The starting design was an antibody Fv modelled against the C-terminal, histidine kinase-related region of Arabidopsis phytochrome C (UniProt P14714). It sat over a short helix and its flanking loops, with VH making most of the contact.

Target: YLRHEVKDPEKAISFLQDLLHSSGLSEDQKRLLRTSVLCREQLAKVISDSDIEGIEEGYVELDCSEFGLQESLEAVVKQVMELSIERKVQISCDYPQEVSSMRLYGDNLRLQQILSETLLSSIRFTPALRGLCVSFKVIARIEAIGKRMKRVELEFRIIHPAPGLPEDLVREMFQPLRKGTSREGLGLHITQKLVKLMERGTLRYLRESEMSAFVILTEFPLI

Starting Fv: VH: QVQLVQSGAEVKKPGASVKVSCKASGYTFTSFGMHWVRQAPGQGLEWMGWISPYSGNTNYAQKVQGRVTMTADTSTSTAYMDLRSLRSDDTAVYYCARSDHFSGMDVWGQGTTVTVSS VL: DIVMTQTPLSLSVTPGQPASISCKSSQSLLHGEGDTYLYWYLQKPGQPPQLLIYTVSNRFSGVPDRFSGSGSGTDFTLKISRVEAEDVGIYYCMQGTHWPATFGQGTKVEIK

Predicted complex (target, then binder):
């Protein structure tokens, strides 16, 4: 109840902040707007923290609907674009052609949350050298279940240059939360838990000499 | 060629302190954790603690809590273990070991012998 | 602290024969539905420990396939299908599921 009531006002505040940002503000007004955005982000973080117990215990229900996979992947890239530009890290996308026509049944917003968090982390921990790239690769395998139903196994690979994530962030991602968990570790831990709620969901983090990668497996009904 | 090279043997009196160094090479120091494990003569392995060179976060075994400080200097890729108020039962070989989340302690230093005698 | 109990503490084996080492934890090492961070190390005479098995059953790079790990919850086993002279040393289990990390007492393996 508290989470629901606070979330609706938070969305309204975010919308009004966007309108104000586009309105040609003075420098004093821009400073006040930046402070307002920080307060809203802090409130959203408090709401997210109160949801952690449900996610940790596995009580979060997925909100499933029909969605287009290509539109979801495009939305994910847009969500991380500001950080990509700021850090001068290019995102290289590699999707099979079938993705453009795939319609899936599943929780689109949670899928986007999972992919955005792993992309943001990959960009954040890419060395600040010109021309470095994060690779966002999708592999799809269509399986028929009987004669009526098709399912697709999706493998998402988010590949970034070595050295990759520090060991304690990888630890925080996969181990139970404790006092002193970092903000980055909390986001990754929530992501790991959300992947496990997905059908056949697995998340791995691979570390190799030249690159590191998130490997995410999940399965969806194909419509 | 991942390597951990530790400082040389130490002889100390009870009540003194010792600081063992562990120089890492061949990998990105801040990407892996560092454990310290000791082994008294003729005894098994005893975990002492862990440090993240990335965040500086630590976790210490209760037996040495309050007497140990683990640090990491990212500019020299060197981890340190400082053990204070030495007692004769601190006589041991002290190992550093880097850790990956998945494979655990996969690379170990050669060990540093610390002898505490009156 | 989680106590790790190994049995036997000493094992004398005829070359080519199998060996089995048990490791029991004082509480479950299952952590929700995540990995179980249970490890096996070998310390050969005069050497630092070396990793053999990670997360219960995965062999570390370069470890011969005669070594295998198994178990769940509180009960874990390391098996050597055919003991060779180079396998002599002290074997330790270790848990990393819960802070602080803890080792078993060690099992000394010798050749008859």

Nothing here was measured, and all structures and outcomes are computed predictions. Numbering is sequential along each chain. Binder residues are marked VH or VL, and unmarked residues are the target's.

VH W50, VH S99 and the VH S31 backbone hydrogen-bonded to E167, and VH S52 and VH S55 to D168. VH Y54 lay against F125, P166 and L169, and VH H101 against V170, R171, F174 and Q175. R207 rested on VH F32 and formed a salt bridge with VH D100. At the edges, VH T28 met P163, VL H31 met P176, and VL W99 met R171 and R178.

Round 1 combined VH W50D/H101F with VL Y37H, and with these swaps the binder was predicted to fall far short of the start. No reliable pose emerged. VH W50 had bonded to E167 and covered D168, so an aspartate there plausibly repelled both acids, although the other swaps may have contributed.

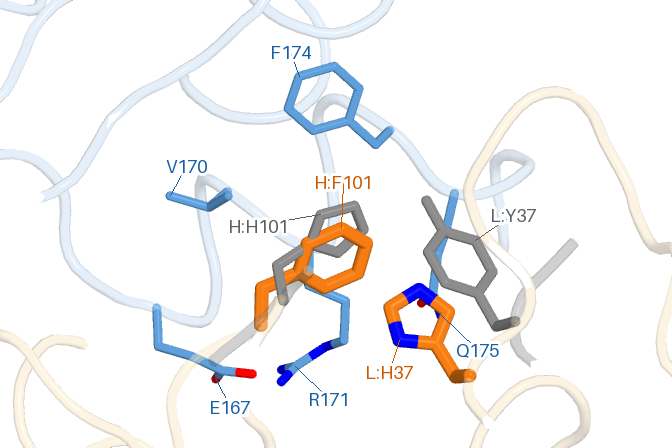
VH H101F and VL Y37H near E167, V170, R171, F174 and Q175, with old side chains gray, new ones orange and target residues blue. In every panel, a dashed line is a polar contact in that particular model; a bond that most other predictions lack is treated as absent in the text.

In round 2, predicted binding after VH F32Y/H101Y/F102Y improved, making this the current lead. VH Y32 still lay against R207, VH Y101 kept V170, R171 and F174, and Q175 now hydrogen-bonded to VL H31. VH Y102 grazed F174, R204 and Y205, where phenylalanine had made no lasting contact. No single tyrosine could be credited from this round.

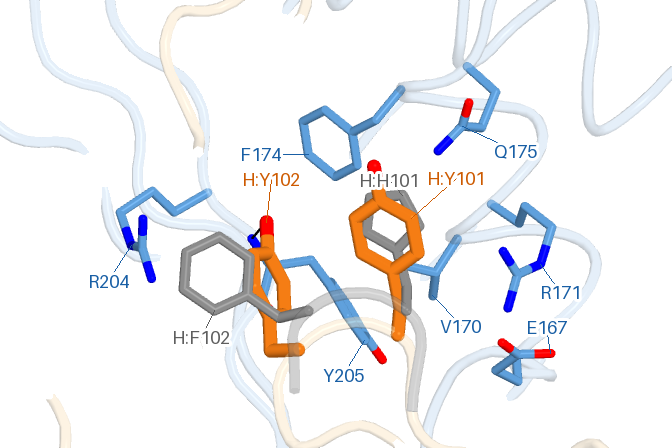
VH H101Y/F102Y with V170, R171, F174, Q175, R204 and Y205.

Round 3 modelled VH Y32F/S99N, which appeared to impair binding severely. The old residues had engaged R207 and E167, respectively, but the variant could not be placed with confidence. Asparagine may have been too long to reproduce the serine's hydrogen bond, though its effect was not isolated.

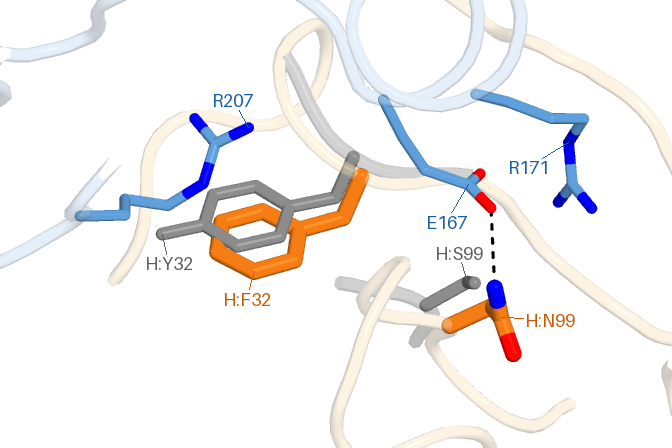
VH Y32F/S99N with E167, R171 and R207.

For round 4's VH Y32F/S55A/Y102F, predicted affinity was far lower than the current lead's. Each swap removed a hydroxyl, including the one linking VH S55 to D168. With no dependable pose, the cost could not be divided among them.

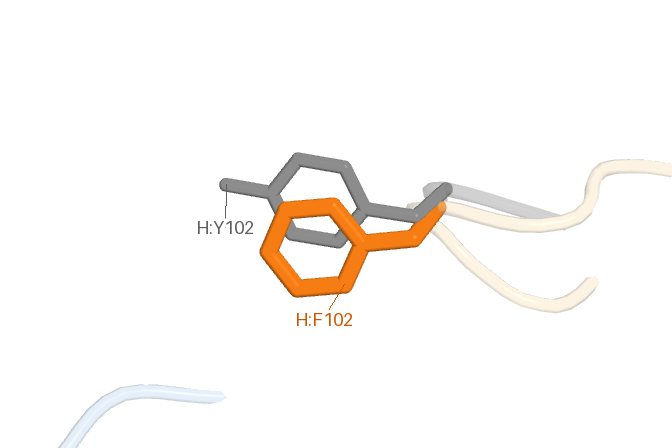
VH Y102F, with the earlier binder overlaid on the new pose and no target residue near enough to draw.

In round 5's VL D35W variant, the binder's computed hold was about unchanged. Tryptophan reached R204, which aspartate had not steadily touched, and VL E33 met K196. However, VL H31 released Q175 and P176, suggesting an even trade within CDR-L1. The swap was not kept.

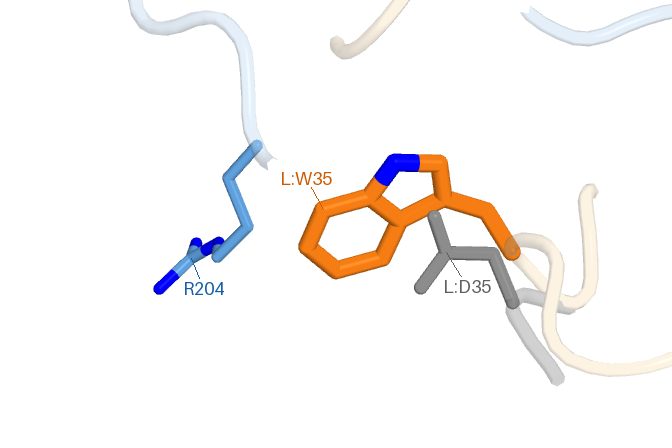
VL D35W beside R204.

Following VL D35E in round 6, the complex was predicted to be slightly less stable. Neither acid held a steady target contact. VL E33 gained a salt bridge to K196 and VH Y102 met V170, perhaps too little to offset losing VH T28 on P163, VH Y32 on R207 and the VL H31 bond to Q175.

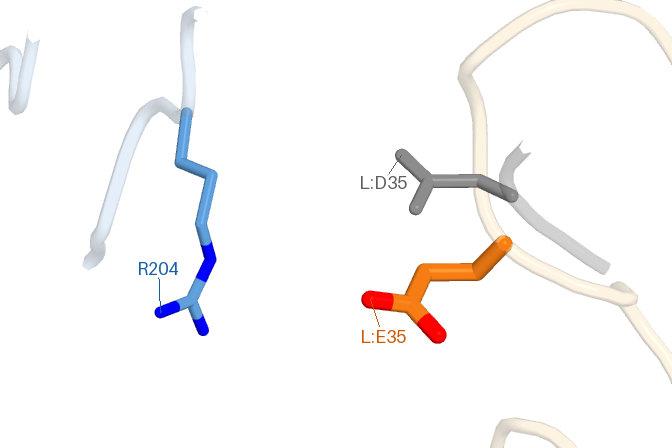
VL D35E beside R204.

With VH S55Y included in round 7, the binder was expected to underperform the current lead by a wide margin. Serine had hydrogen-bonded to D168, whereas tyrosine left the docking uncertain. The ring was probably too bulky for this close approach to the helix.

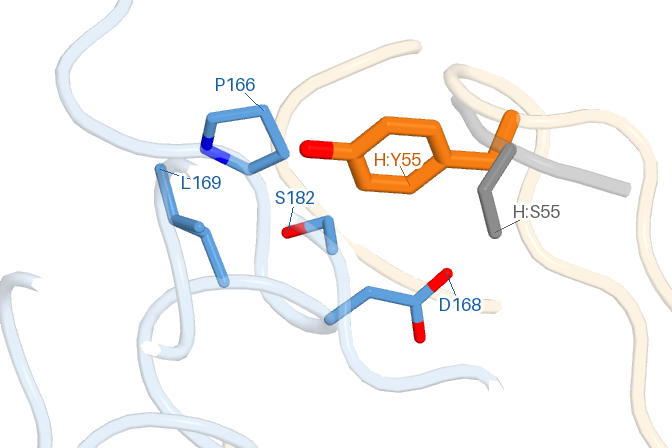
VH S55Y with P166, D168, L169 and S182.

In round 8, modelled binding after VL D35N improved slightly, and the variant became the current lead. Like aspartate, asparagine made no persistent target contact, and VL H31 lost its packing against P176. The contacts did not explain the gain.

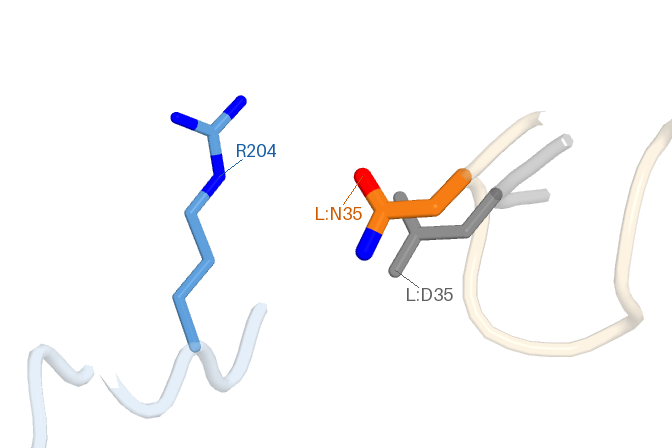
VL D35N beside R204.

Round 9 modelled VH Y102F alone, and it appeared to weaken binding greatly. The tyrosine had rested against Y205 in the current lead, and without its hydroxyl no convincing pose remained. This pointed to an important polar role for that group, whose loss might also account for round 4.

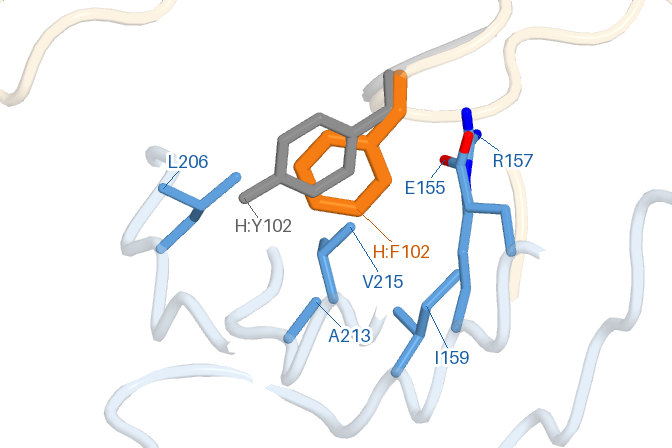
VH Y102F, with the earlier binder overlaid on the new pose, near E155, R157, I159, L206, A213 and V215.

For VL A101W in round 10, computed affinity was similar to that of the current lead, which stayed in place. Tryptophan brushed R171, where alanine had lacked regular contact, and the VH G33 backbone gained a hydrogen bond to E167. VH W50 lost its packing against R171, possibly cancelling the benefit.

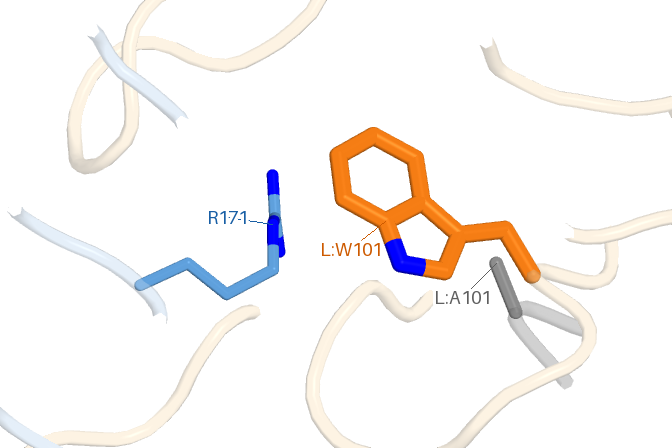
VL A101W beside R171.

In round 11's VL A101F variant, the predicted hold was stronger, and it became the current lead. Phenylalanine also brushed R171 and brought the VH G33 bond to E167, but without costing VH W50 its contact. The smaller ring may have filled the space without crowding its neighbours.

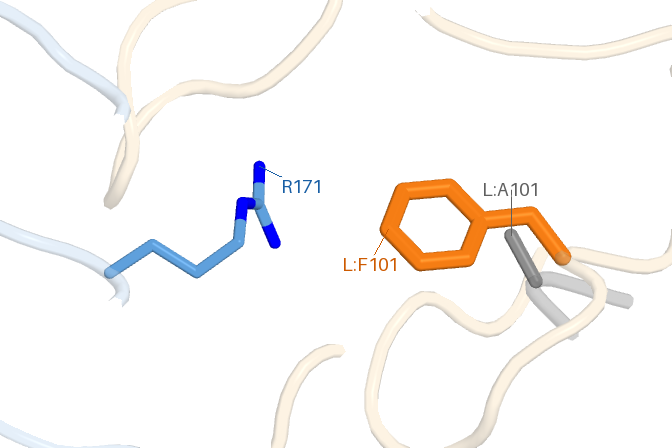
VL A101F beside R171.

Following VH S99H in round 12, the modelled complex was far less stable. Serine had bonded to E167, and histidine gave no trustworthy placement. Together with round 3, this suggested room for only a small hydrogen-bonding side chain.

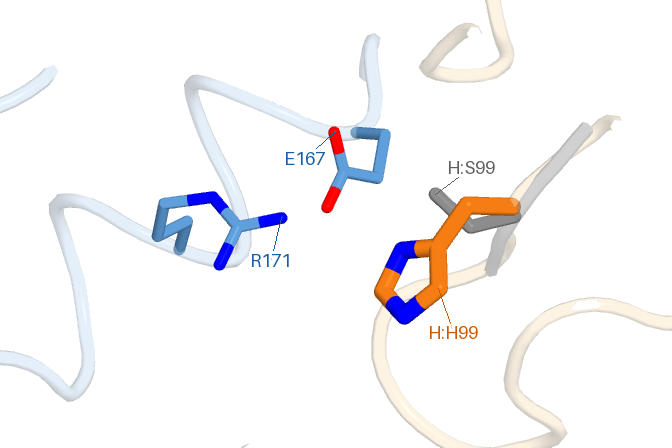
VH S99H with E167 and R171.

Round 13 joined VH N57Y to VL E33M/W99Y, and this binder was predicted to trail the current lead by far. VH N57 had bonded to D168, VL E33 had lain against F174, and VL W99 against R171. The new pose was too uncertain to interpret, though bulk beside D168 was again a plausible cause.

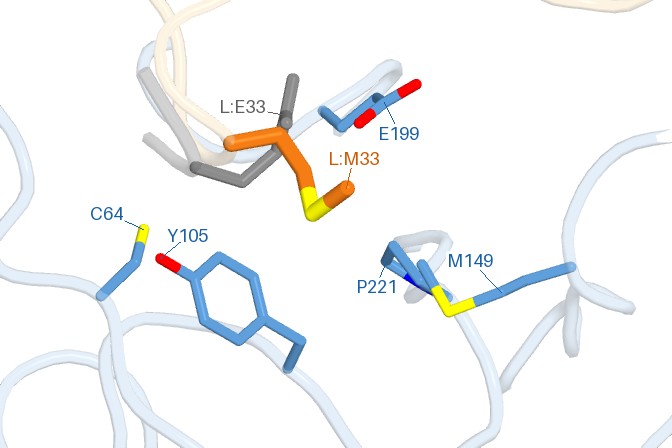
VL E33M, with the earlier binder overlaid on the new pose, near C64, Y105, M149, E199 and P221.

In round 14, predicted binding after VH S103R with VL G32S/T55E improved, and all were carried forward. These positions had previously made little or no contact. Now VH R103 formed a salt bridge with E208 and bonded to the R207 backbone, VL E55 paired with R204, and VL S32 made a backbone hydrogen bond with K196. VH S52 bonded to D168 and VH Y102 met R204, while the VH G33 bond disappeared. Matching the charges along the target's strand probably helped, but no swap was tested alone.

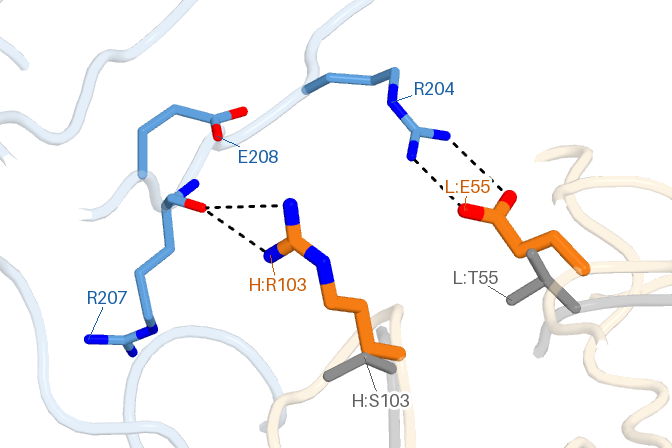
VH S103R and VL T55E with R204, R207 and E208.

That variant was the best overall, carrying VH F32Y/H101Y/F102Y/S103R and VL G32S/D35N/T55E/A101F. It was predicted to bind far better than the start, with a confidently modelled interface in which VH Y102 hydrogen-bonded to the Y205 backbone and VL N35 to R204.

Final Fv: VH: QVQLVQSGAEVKKPGASVKVSCKASGYTFTSYGMHWVRQAPGQGLEWMGWISPYSGNTNYAQKVQGRVTMTADTSTSTAYMDLRSLRSDDTAVYYCARSDYYRGMDVWGQGTTVTVSS VL: DIVMTQTPLSLSVTPGQPASISCKSSQSLLHSEGNTYLYWYLQKPGQPPQLLIYEVSNRFSGVPDRFSGSGSGTDFTLKISRVEAEDVGIYYCMQGTHWPFTFGQGTKVEIK

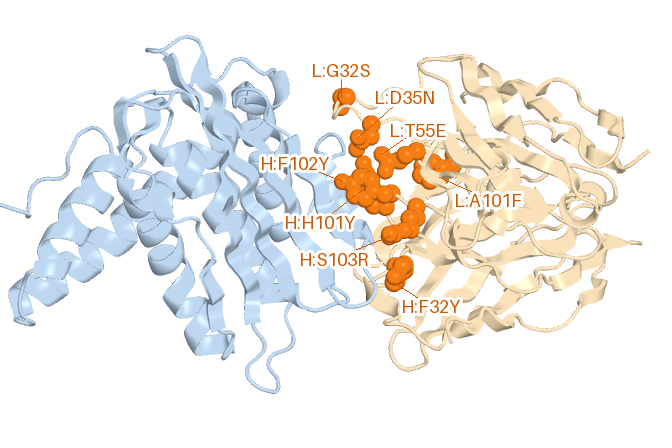
The whole final complex, with the target pale blue, the binder pale orange and side chains that differ from the start as orange spheres.

Overall, the predictions favored neutral hydrogen-bonding partners around the acidic E167 and D168: VH W50 and the small polar VH S52, VH S55, VH N57 and VH S99. They favored aromatic rings along the helix at VH Y54, VH Y101 and VL W99, with phenylalanine over tryptophan at VL 101. Along the strand, they preferred tyrosine at VH 102 and complementary charges, with VH D100 facing R207, VH R103 facing E208 and VL E55 facing R204. They argued against enlarging VH S55 or VH S99, removing the VH Y102 hydroxyl and, less certainly, placing an acid at VH 50.